Scientist: A valine on a strand of the target, a DUF1902 domain-containing protein, lies between two loops of a nanobody binder. The site spans that strand, its neighbours and a helical surface.

The target sequence is: MERLVNIHIEKLSEGLYLATSEEVPGLVAQGRTVAEAVEIARDVIRKLLEAREERQNTAVKFLPLPNSFDYSLIIGS

The starting nanobody is: QVQLVESGGGSVQAGGSLRLSCAASGSTISDLIMAWFRQAPGKGREGVAVIFAKTLYADAVKGRFTISQDNAKNTLYLQMNSLKPEDTAMYYCAARDRSDRGVSWNDEDFWDYWGQGTQVTVSS

Predicted complex (target, then binder):
């Protein structure tokens, strides 16, 4: 089941991008593009959810997808 | 293989200061993401501080502890000021390959390399 996680993106002085989340307080992911930072963040969150399910340890609740919503797609060259 | 060795622990009265060191070998610390964890008796390991894209701290230590690293000495530091009895714990240095580029920093399951720990005891 897909769930929503809000990601905060910050551009670093080096031209890299930092992804963090108030919903996943330990998350820190860095990428050369926003898309890369988001993909790394997704991978970290997936691994965290898998580990917590094995331990039956739940610290974060994510929202289900709404039936309809706007989605901003980041594209580049 | 990365090896981490902590030092600098000891006993101190409340309000005192200590500086922990973590000497790394087998890799250059600039190629690592590094953090400090601690474990009080009967409790799990908890994240204290991390150096990565940002320097982050557990709420309980903000303003009192400072994480830093010296790449020339291949050493990570934790400066601990205004120590309290609740800071009493075994302190561990932890590392992860920087090429992974992401971490849930305060979760011990995300760290690949660990030191043996150094004890910090704060008496009232």
């Amino acid at each position: 089941m897909e769930r929503l996680v809000n990601i905060h993106i910050e551009k670093l002085s080096e031209g890299l991008y930092l992804a963090t989340s108030e919903e996943v307080p330990g998350l820190v992911a860095q990428g050369r593009t926003v898309a890369e930072a988001v993909e790394i963040a997704r991978d970290v969150i997936r691994k965290l959810l898998e580990a917590r399910e094995e331990r039956q340890n739940t610290a974060v609740k994510f929202l289900p997808l709404p039936n309809s919503f706007d989605y901003s797609l980041i594209i580049g060259s | 293989q990365v090896q981490l060795v902590e030092s600098g622990g000891g006993s101190v009265q409340a309000g005192g200061s200590l500086r922990l060191s973590c000497a790394a070998s087998g890799s250059t610390i600039s190629d690592l993401i590094m953090a400090w964890f601690r474990q009080a008796p009967g409790k799990g390991r908890e994240g204290v501080a991390v150096i990565f894209a940002k320097t982050l701290y557990a709420d309980a230590v903000k303003g009192r502890f400072t994480i830093s690293q010296d790449n020339a000495k291949n050493t990570l530091y934790l400066q601990m000021n205004s120590l309290k009895p609740e800071d009493t714990a075994m302190y561990y240095c932890a590392a992860r390959d920087r090429s992974d580029r992401g971490v849930s920093w305060n979760d011990e399951d995300f760290w690949d390399y660990w030191g043996q720990g150094t004890q910090v005891t704060v008496s009232s």

Colleague: That valine is V28, numbering each chain sequentially rather than by an antibody scheme. The binder's CDR2 rests on it, while CDR3 hydrogen-bonds along the strand's backbone. All structures and outcomes here are computed, not measured.

Scientist: In the binder's CDR3, D107 rests against target L48. How does D107→Q look for binding?

Colleague: Unremarkable, with predicted binding about unchanged. Glutamine also rests on L48, so removing the charge seems to matter little in this setting. The starting design remains the current lead.

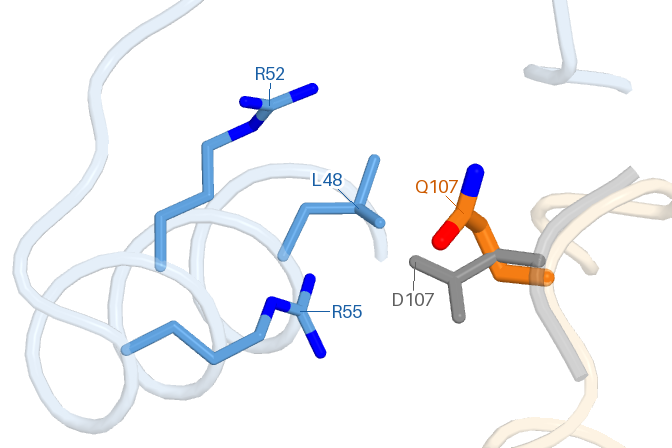
Binder change D107→Q near target L48, R52 and R55, with the old side chain gray, the new one orange and target residues blue. In every panel, a dashed line is a polar contact in that particular model; the text goes by what most predictions agree on, which may be fewer bonds.

Scientist: Binder L56 in CDR2 grazes target V28, and G102 in CDR3 lies lightly against V28, A29, I40 and V44. Would swapping in L56→M and G102→N be an upgrade?

Colleague: No, a large predicted downgrade. The binder has no reliable placement on the target. Asparagine may crowd the space between strand and helix, but the paired changes can't be separated.

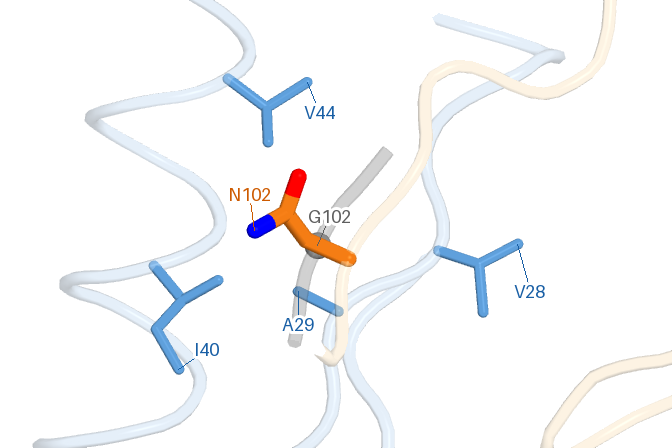
G102→N beside target V28, A29, I40 and V44.

Scientist: Give me a call on G102→S alone, at that same light contact: keep, cut, or indifferent?

Colleague: Cut; predicted binding worsens. Again the docking is uncertain. Even a small side chain may be too much here, or the loop may need backbone angles that glycine adopts most easily.

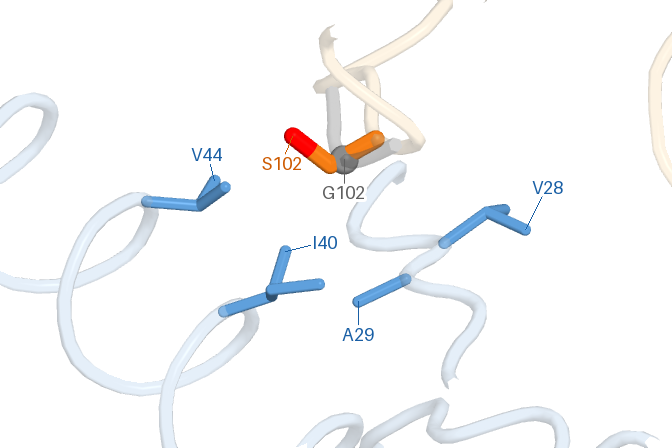
G102→S beside target V28, A29, I40 and V44.

Scientist: Binder S104 in CDR3 only brushes target G26, L27, V44 and L48. Is S104→N expected to enhance or reduce affinity?

Colleague: Expected to do neither, so it isn't adopted. Asparagine sits more closely against G26 and L48, but a polar amide probably gains little in such greasy surroundings.

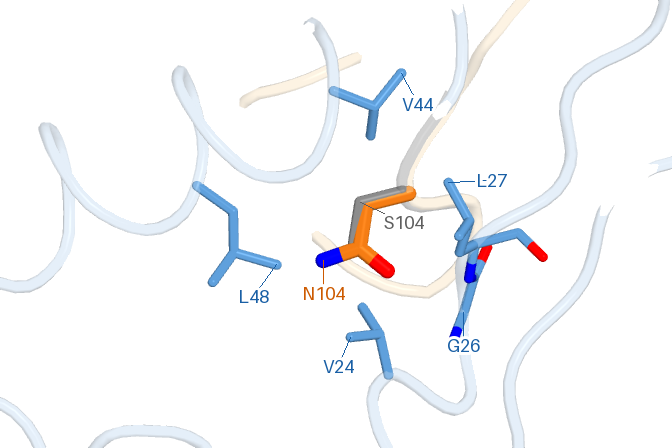
S104→N among target V24, G26, L27, V44 and L48.

Scientist: Binder F52 in CDR2 lies on target V28. Predict the outcome of F52→D on complex formation.

Colleague: It's predicted to be strongly disfavoured, with no dependable binding arrangement. The likely cause is replacing a ring that covers the valine with a short, charged group that prefers water.

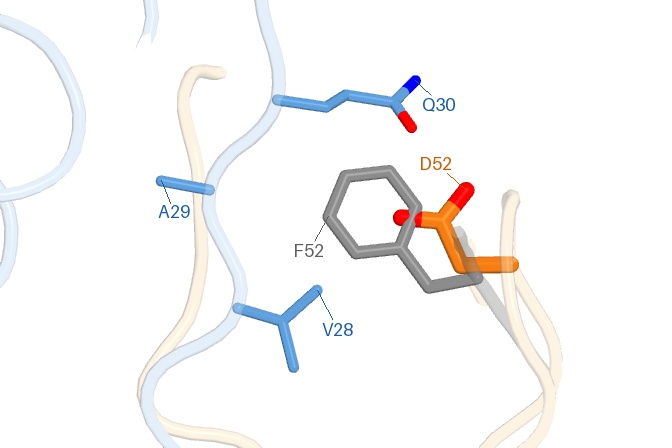
F52→D near target V28, A29 and Q30.

Scientist: Binder R101 in CDR3 makes a backbone hydrogen bond with target Q30, leans on I40 and forms a salt bridge with E36, close to the positive R32. D107 touches L48. Do R101→K and D107→T render the binder less effective?

Colleague: No; about equally effective in the prediction, so the current lead stands. Lysine keeps the Q30 bond and I40 contact, but loses both the salt bridge and the nearness to R32, which may offset each other. Threonine touches target T58 instead of L48, and binder S104 settles against L48.

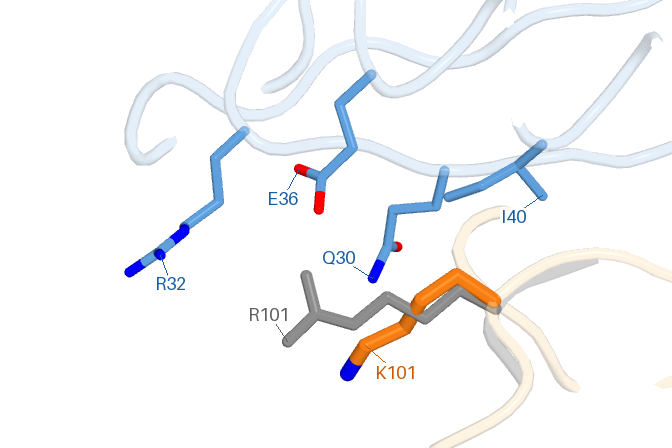
R101→K near target Q30, R32, E36 and I40.

Scientist: Back to binder G102, with its faint contact on strand and helix. How does G102→Y look?

Colleague: Poor; predicted binding deteriorates, and the model can't place the binder with confidence. A ring is presumably hard to fit where even serine isn't tolerated.

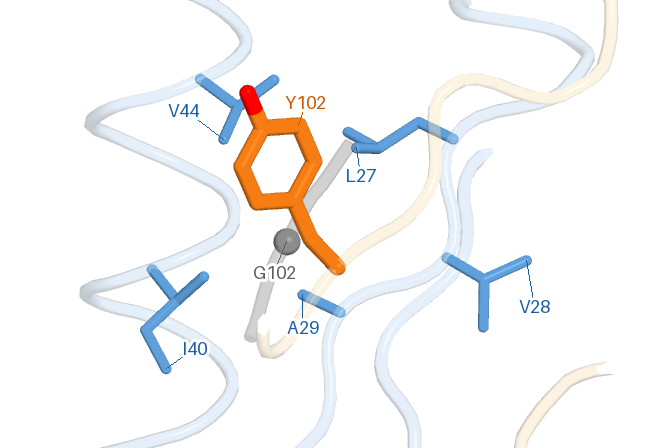
G102→Y beside target L27, V28, A29, I40 and V44.

Scientist: Suppose someone swapped in S104→M, where the binder's serine skims target G26, L27, V44 and L48. An upgrade?

Colleague: Yes, a large predicted upgrade, and it becomes the current lead. Methionine nestles against all of those and reaches V24. Its long, flexible, nonpolar chain probably fills a hydrophobic hollow that serine left open. Binder F52 also gains target L18 and A29, W105 gains V28, and binder R96 no longer sits near the like-charged target K47.

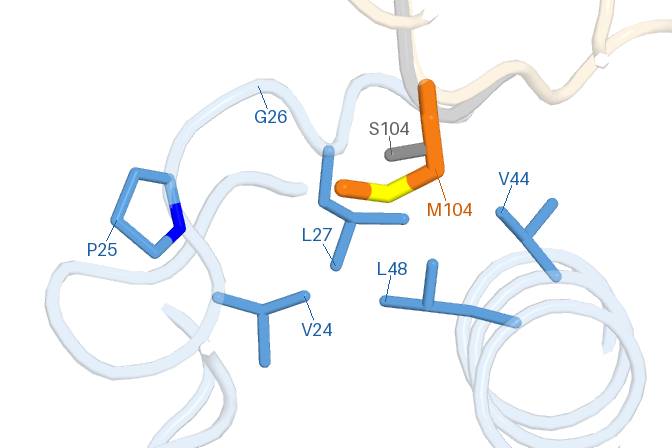
S104→M among target V24, P25, G26, L27, V44 and L48.

Scientist: Binder K54 in CDR2 forms a salt bridge with target E10 and touches L18. R101 bridges to E36 and contacts Q30 and I40. Your call on K54→N with R101→N?

Colleague: Cut; predicted binding worsens. N101 keeps the backbone bond and I40 contact and adds a hydrogen bond to Q30, but N54 hardly reaches L18, and both salt bridges go. Binder F52 also loses L18, and A53 loses Q30. Shorter, neutral side chains may serve these acidic spots less well, though neither change is isolated.

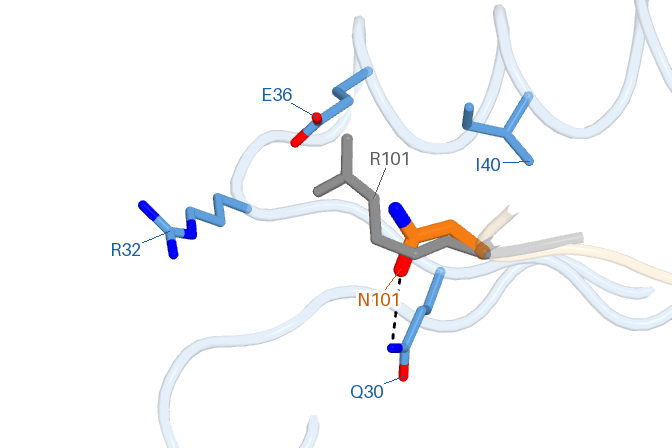
R101→N near target Q30, R32, E36 and I40.

Scientist: In the current lead, binder D107 forms a salt bridge with target R52. Is D107→Q expected to enhance or reduce affinity now?

Colleague: Expected to enhance it, and this variant takes the lead. Glutamine hydrogen-bonds to R52, while binder D109 switches its salt bridge from target R55 to R52. R101 moves away from both E36 and R32. Perhaps R52 is better served by an amide and an acid together. The same change was neutral before M104 arrived, so its value appears to depend on context.

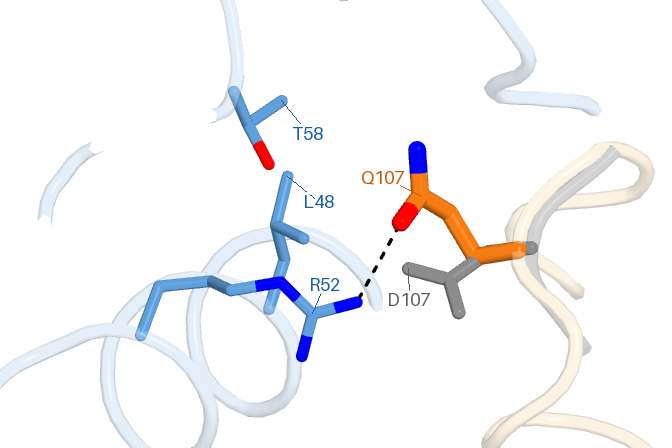
D107→Q near target L48, R52 and T58.

Scientist: Binder L56 grazes target V28, and E108 in CDR3 has no lasting target contact. Predict the outcome of L56→F with E108→A.

Colleague: Complex formation is predicted to be favoured, and both changes join the current lead. Phenylalanine covers T20 and V28, plausibly because a broad ring suits the sheet's face. A108 makes no steady contact either, though an indirect contribution is possible. Binder N106 gains a hydrogen bond to the target's P25 backbone, K54 presses against E10 and R101 recovers its E36 bridge, while A53 loses Q30.

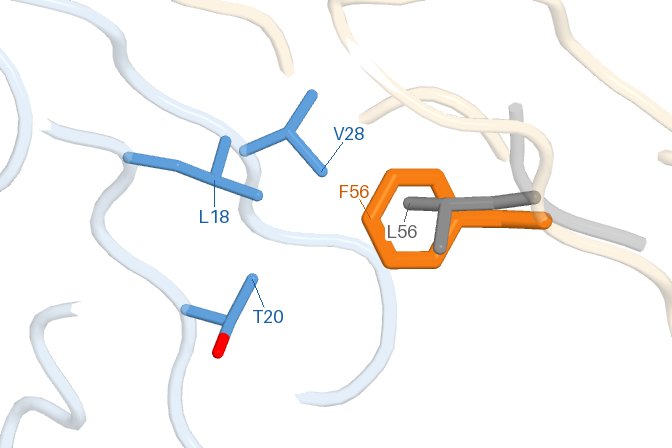
L56→F near target L18, T20 and V28.

Scientist: Binder M104 contacts target V24, G26, L27, V44 and L48. Does M104→L render the binder less effective?

Colleague: Yes, much less effective by prediction. Leucine keeps the other contacts but misses V24. Binder W105 also loses V28, and K54 packs less closely on E10. Being hydrophobic seems insufficient: the shorter, branched side chain probably fits the hollow less well.

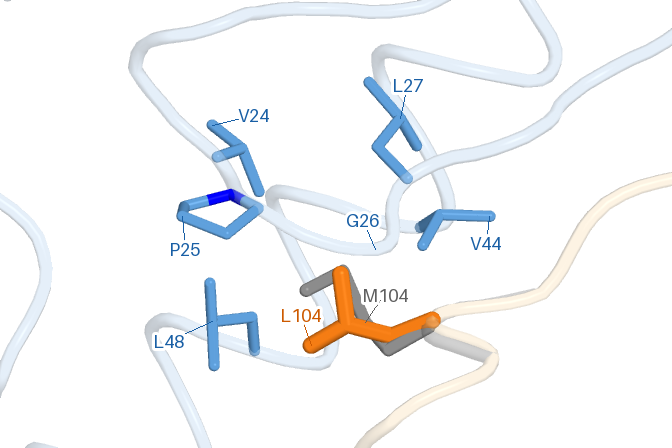
M104→L among target V24, P25, G26, L27, V44 and L48.

Scientist: Binder G102 still just skirts target V28, A29, I40 and V44. How does G102→A look?

Colleague: Very poor; predicted binding deteriorates sharply. Alanine touches A29, but binder F52 loses L18 and A29, and W105 loses V28. A mere methyl group seems to push neighbouring contacts apart.

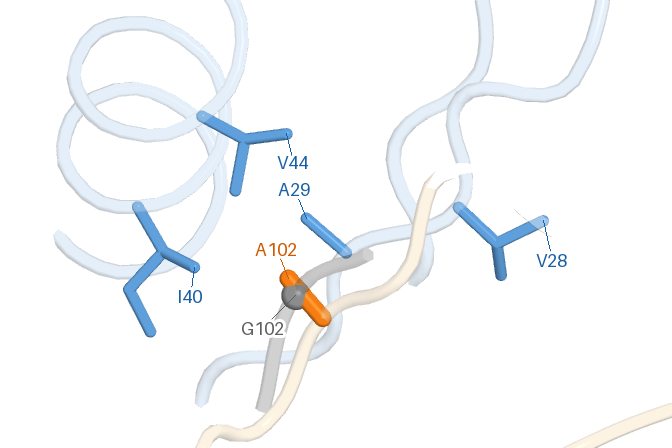
G102→A beside target V28, A29, I40 and V44.

Scientist: Binder W105 in CDR3 makes a backbone hydrogen bond with target G26 and lies over G26 and V28, next to M104 in its hollow. Would M104→L with W105→Y be an upgrade?

Colleague: No, a large predicted downgrade. Tyrosine preserves tryptophan's contacts, but leucine misses V24 and G26, and binder F52 loses L18. M104→L alone is already very costly, so this says little about tyrosine.

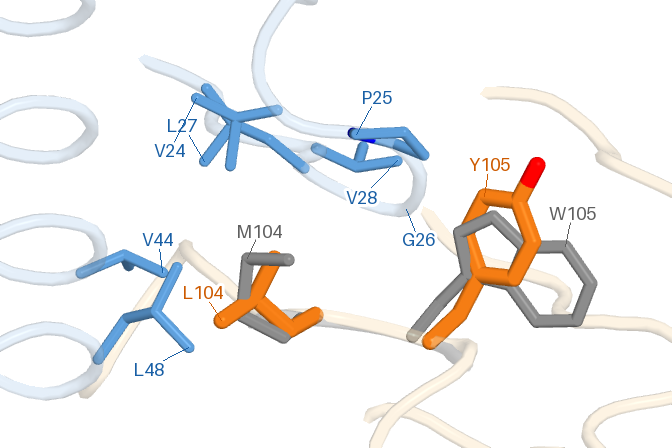
M104→L and W105→Y near target V24, P25, G26, L27, V28, V44 and L48.

Scientist: Binder F56 covers target T20 and V28, while R101 contacts Q30, E36 and I40. Keep, cut, or indifferent on F56→M with R101→Y?

Colleague: Cut; predicted binding worsens. Methionine retains V28 but loses T20. Tyrosine keeps the backbone bond and rests on Q30 and I40, without the E36 bridge. Either loss could contribute, though earlier variants give up that bridge with no net penalty.

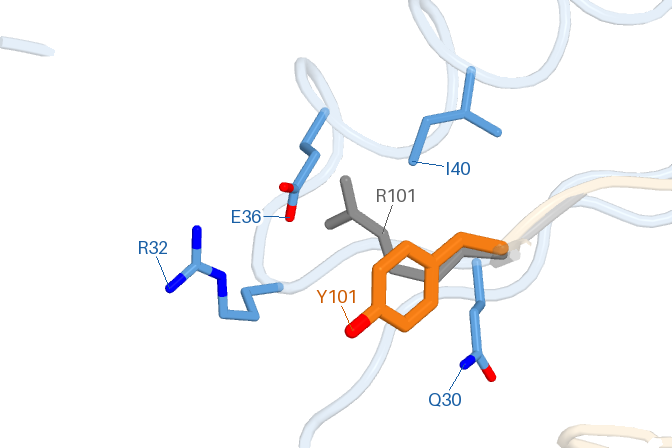
R101→Y near target Q30, R32, E36 and I40.

Scientist: Binder G102 sits lightly between strand and helix, and V103 makes a backbone hydrogen bond with target V28. Are G102→N and V103→A expected to enhance or reduce affinity?

Colleague: Expected to reduce it greatly. A103 keeps the backbone bond, and N102 presses on A29, I40 and V44. But binder R101 loses I40, and F110 shifts from target K47 and L48 to V44. Crowding at 102 would fit the other glycine replacements, though V103→A may contribute.

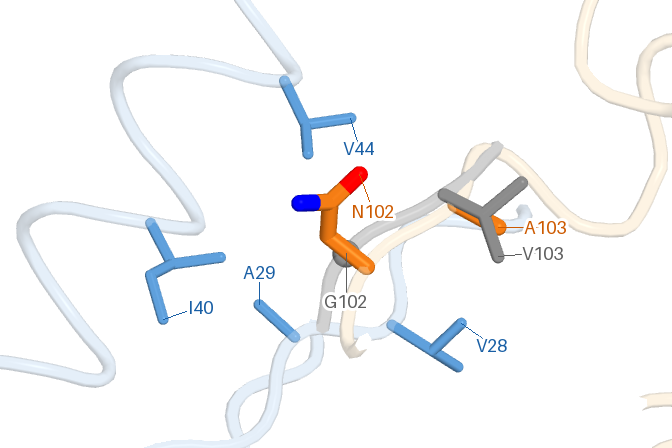
G102→N and V103→A beside target V28, A29, I40 and V44.

Scientist: Which design comes out best overall?

Colleague: The one carrying L56→F, S104→M, D107→Q and E108→A. It's predicted to bind far better than the start, with a confidently modelled interface.

Its sequence is: QVQLVESGGGSVQAGGSLRLSCAASGSTISDLIMAWFRQAPGKGREGVAVIFAKTFYADAVKGRFTISQDNAKNTLYLQMNSLKPEDTAMYYCAARDRSDRGVMWNQADFWDYWGQGTQVTVSS

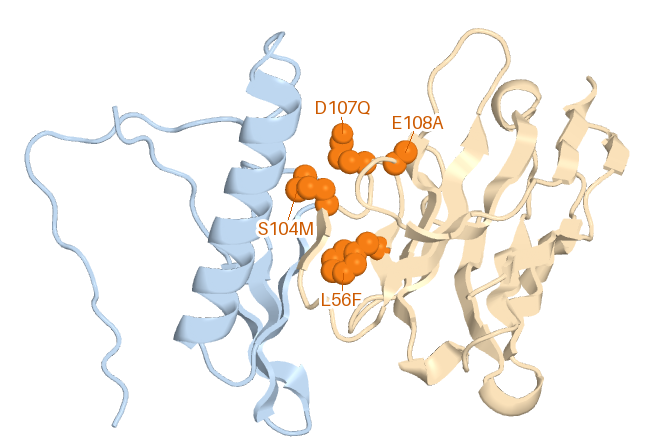
The final complex, with the target pale blue, the binder pale orange and side chains that differ from the start as orange spheres.

Scientist: So what does this target want from a binder?

Colleague: The predictions favour a CDR3 whose backbone, at 101, 103 and 105, pairs with target Q30, V28 and G26. They favour glycine at binder 102 and a long, unbranched methionine at 104, reaching V24 in the hollow lined by L27, V44 and L48. Aromatic F52 and W105 flank target V28, as does F56, whose gain comes paired with E108→A. Binder F110 covers target K47 and L48.

Around the edge, they favour binder Q107 and D109 facing target R52, and positive side chains at 54 and 101 facing E10 and E36, though the E36 bridge looks dispensable. They argue against adding a side chain at 102, putting an acid at 52, or settling for a short polar residue or leucine at 104.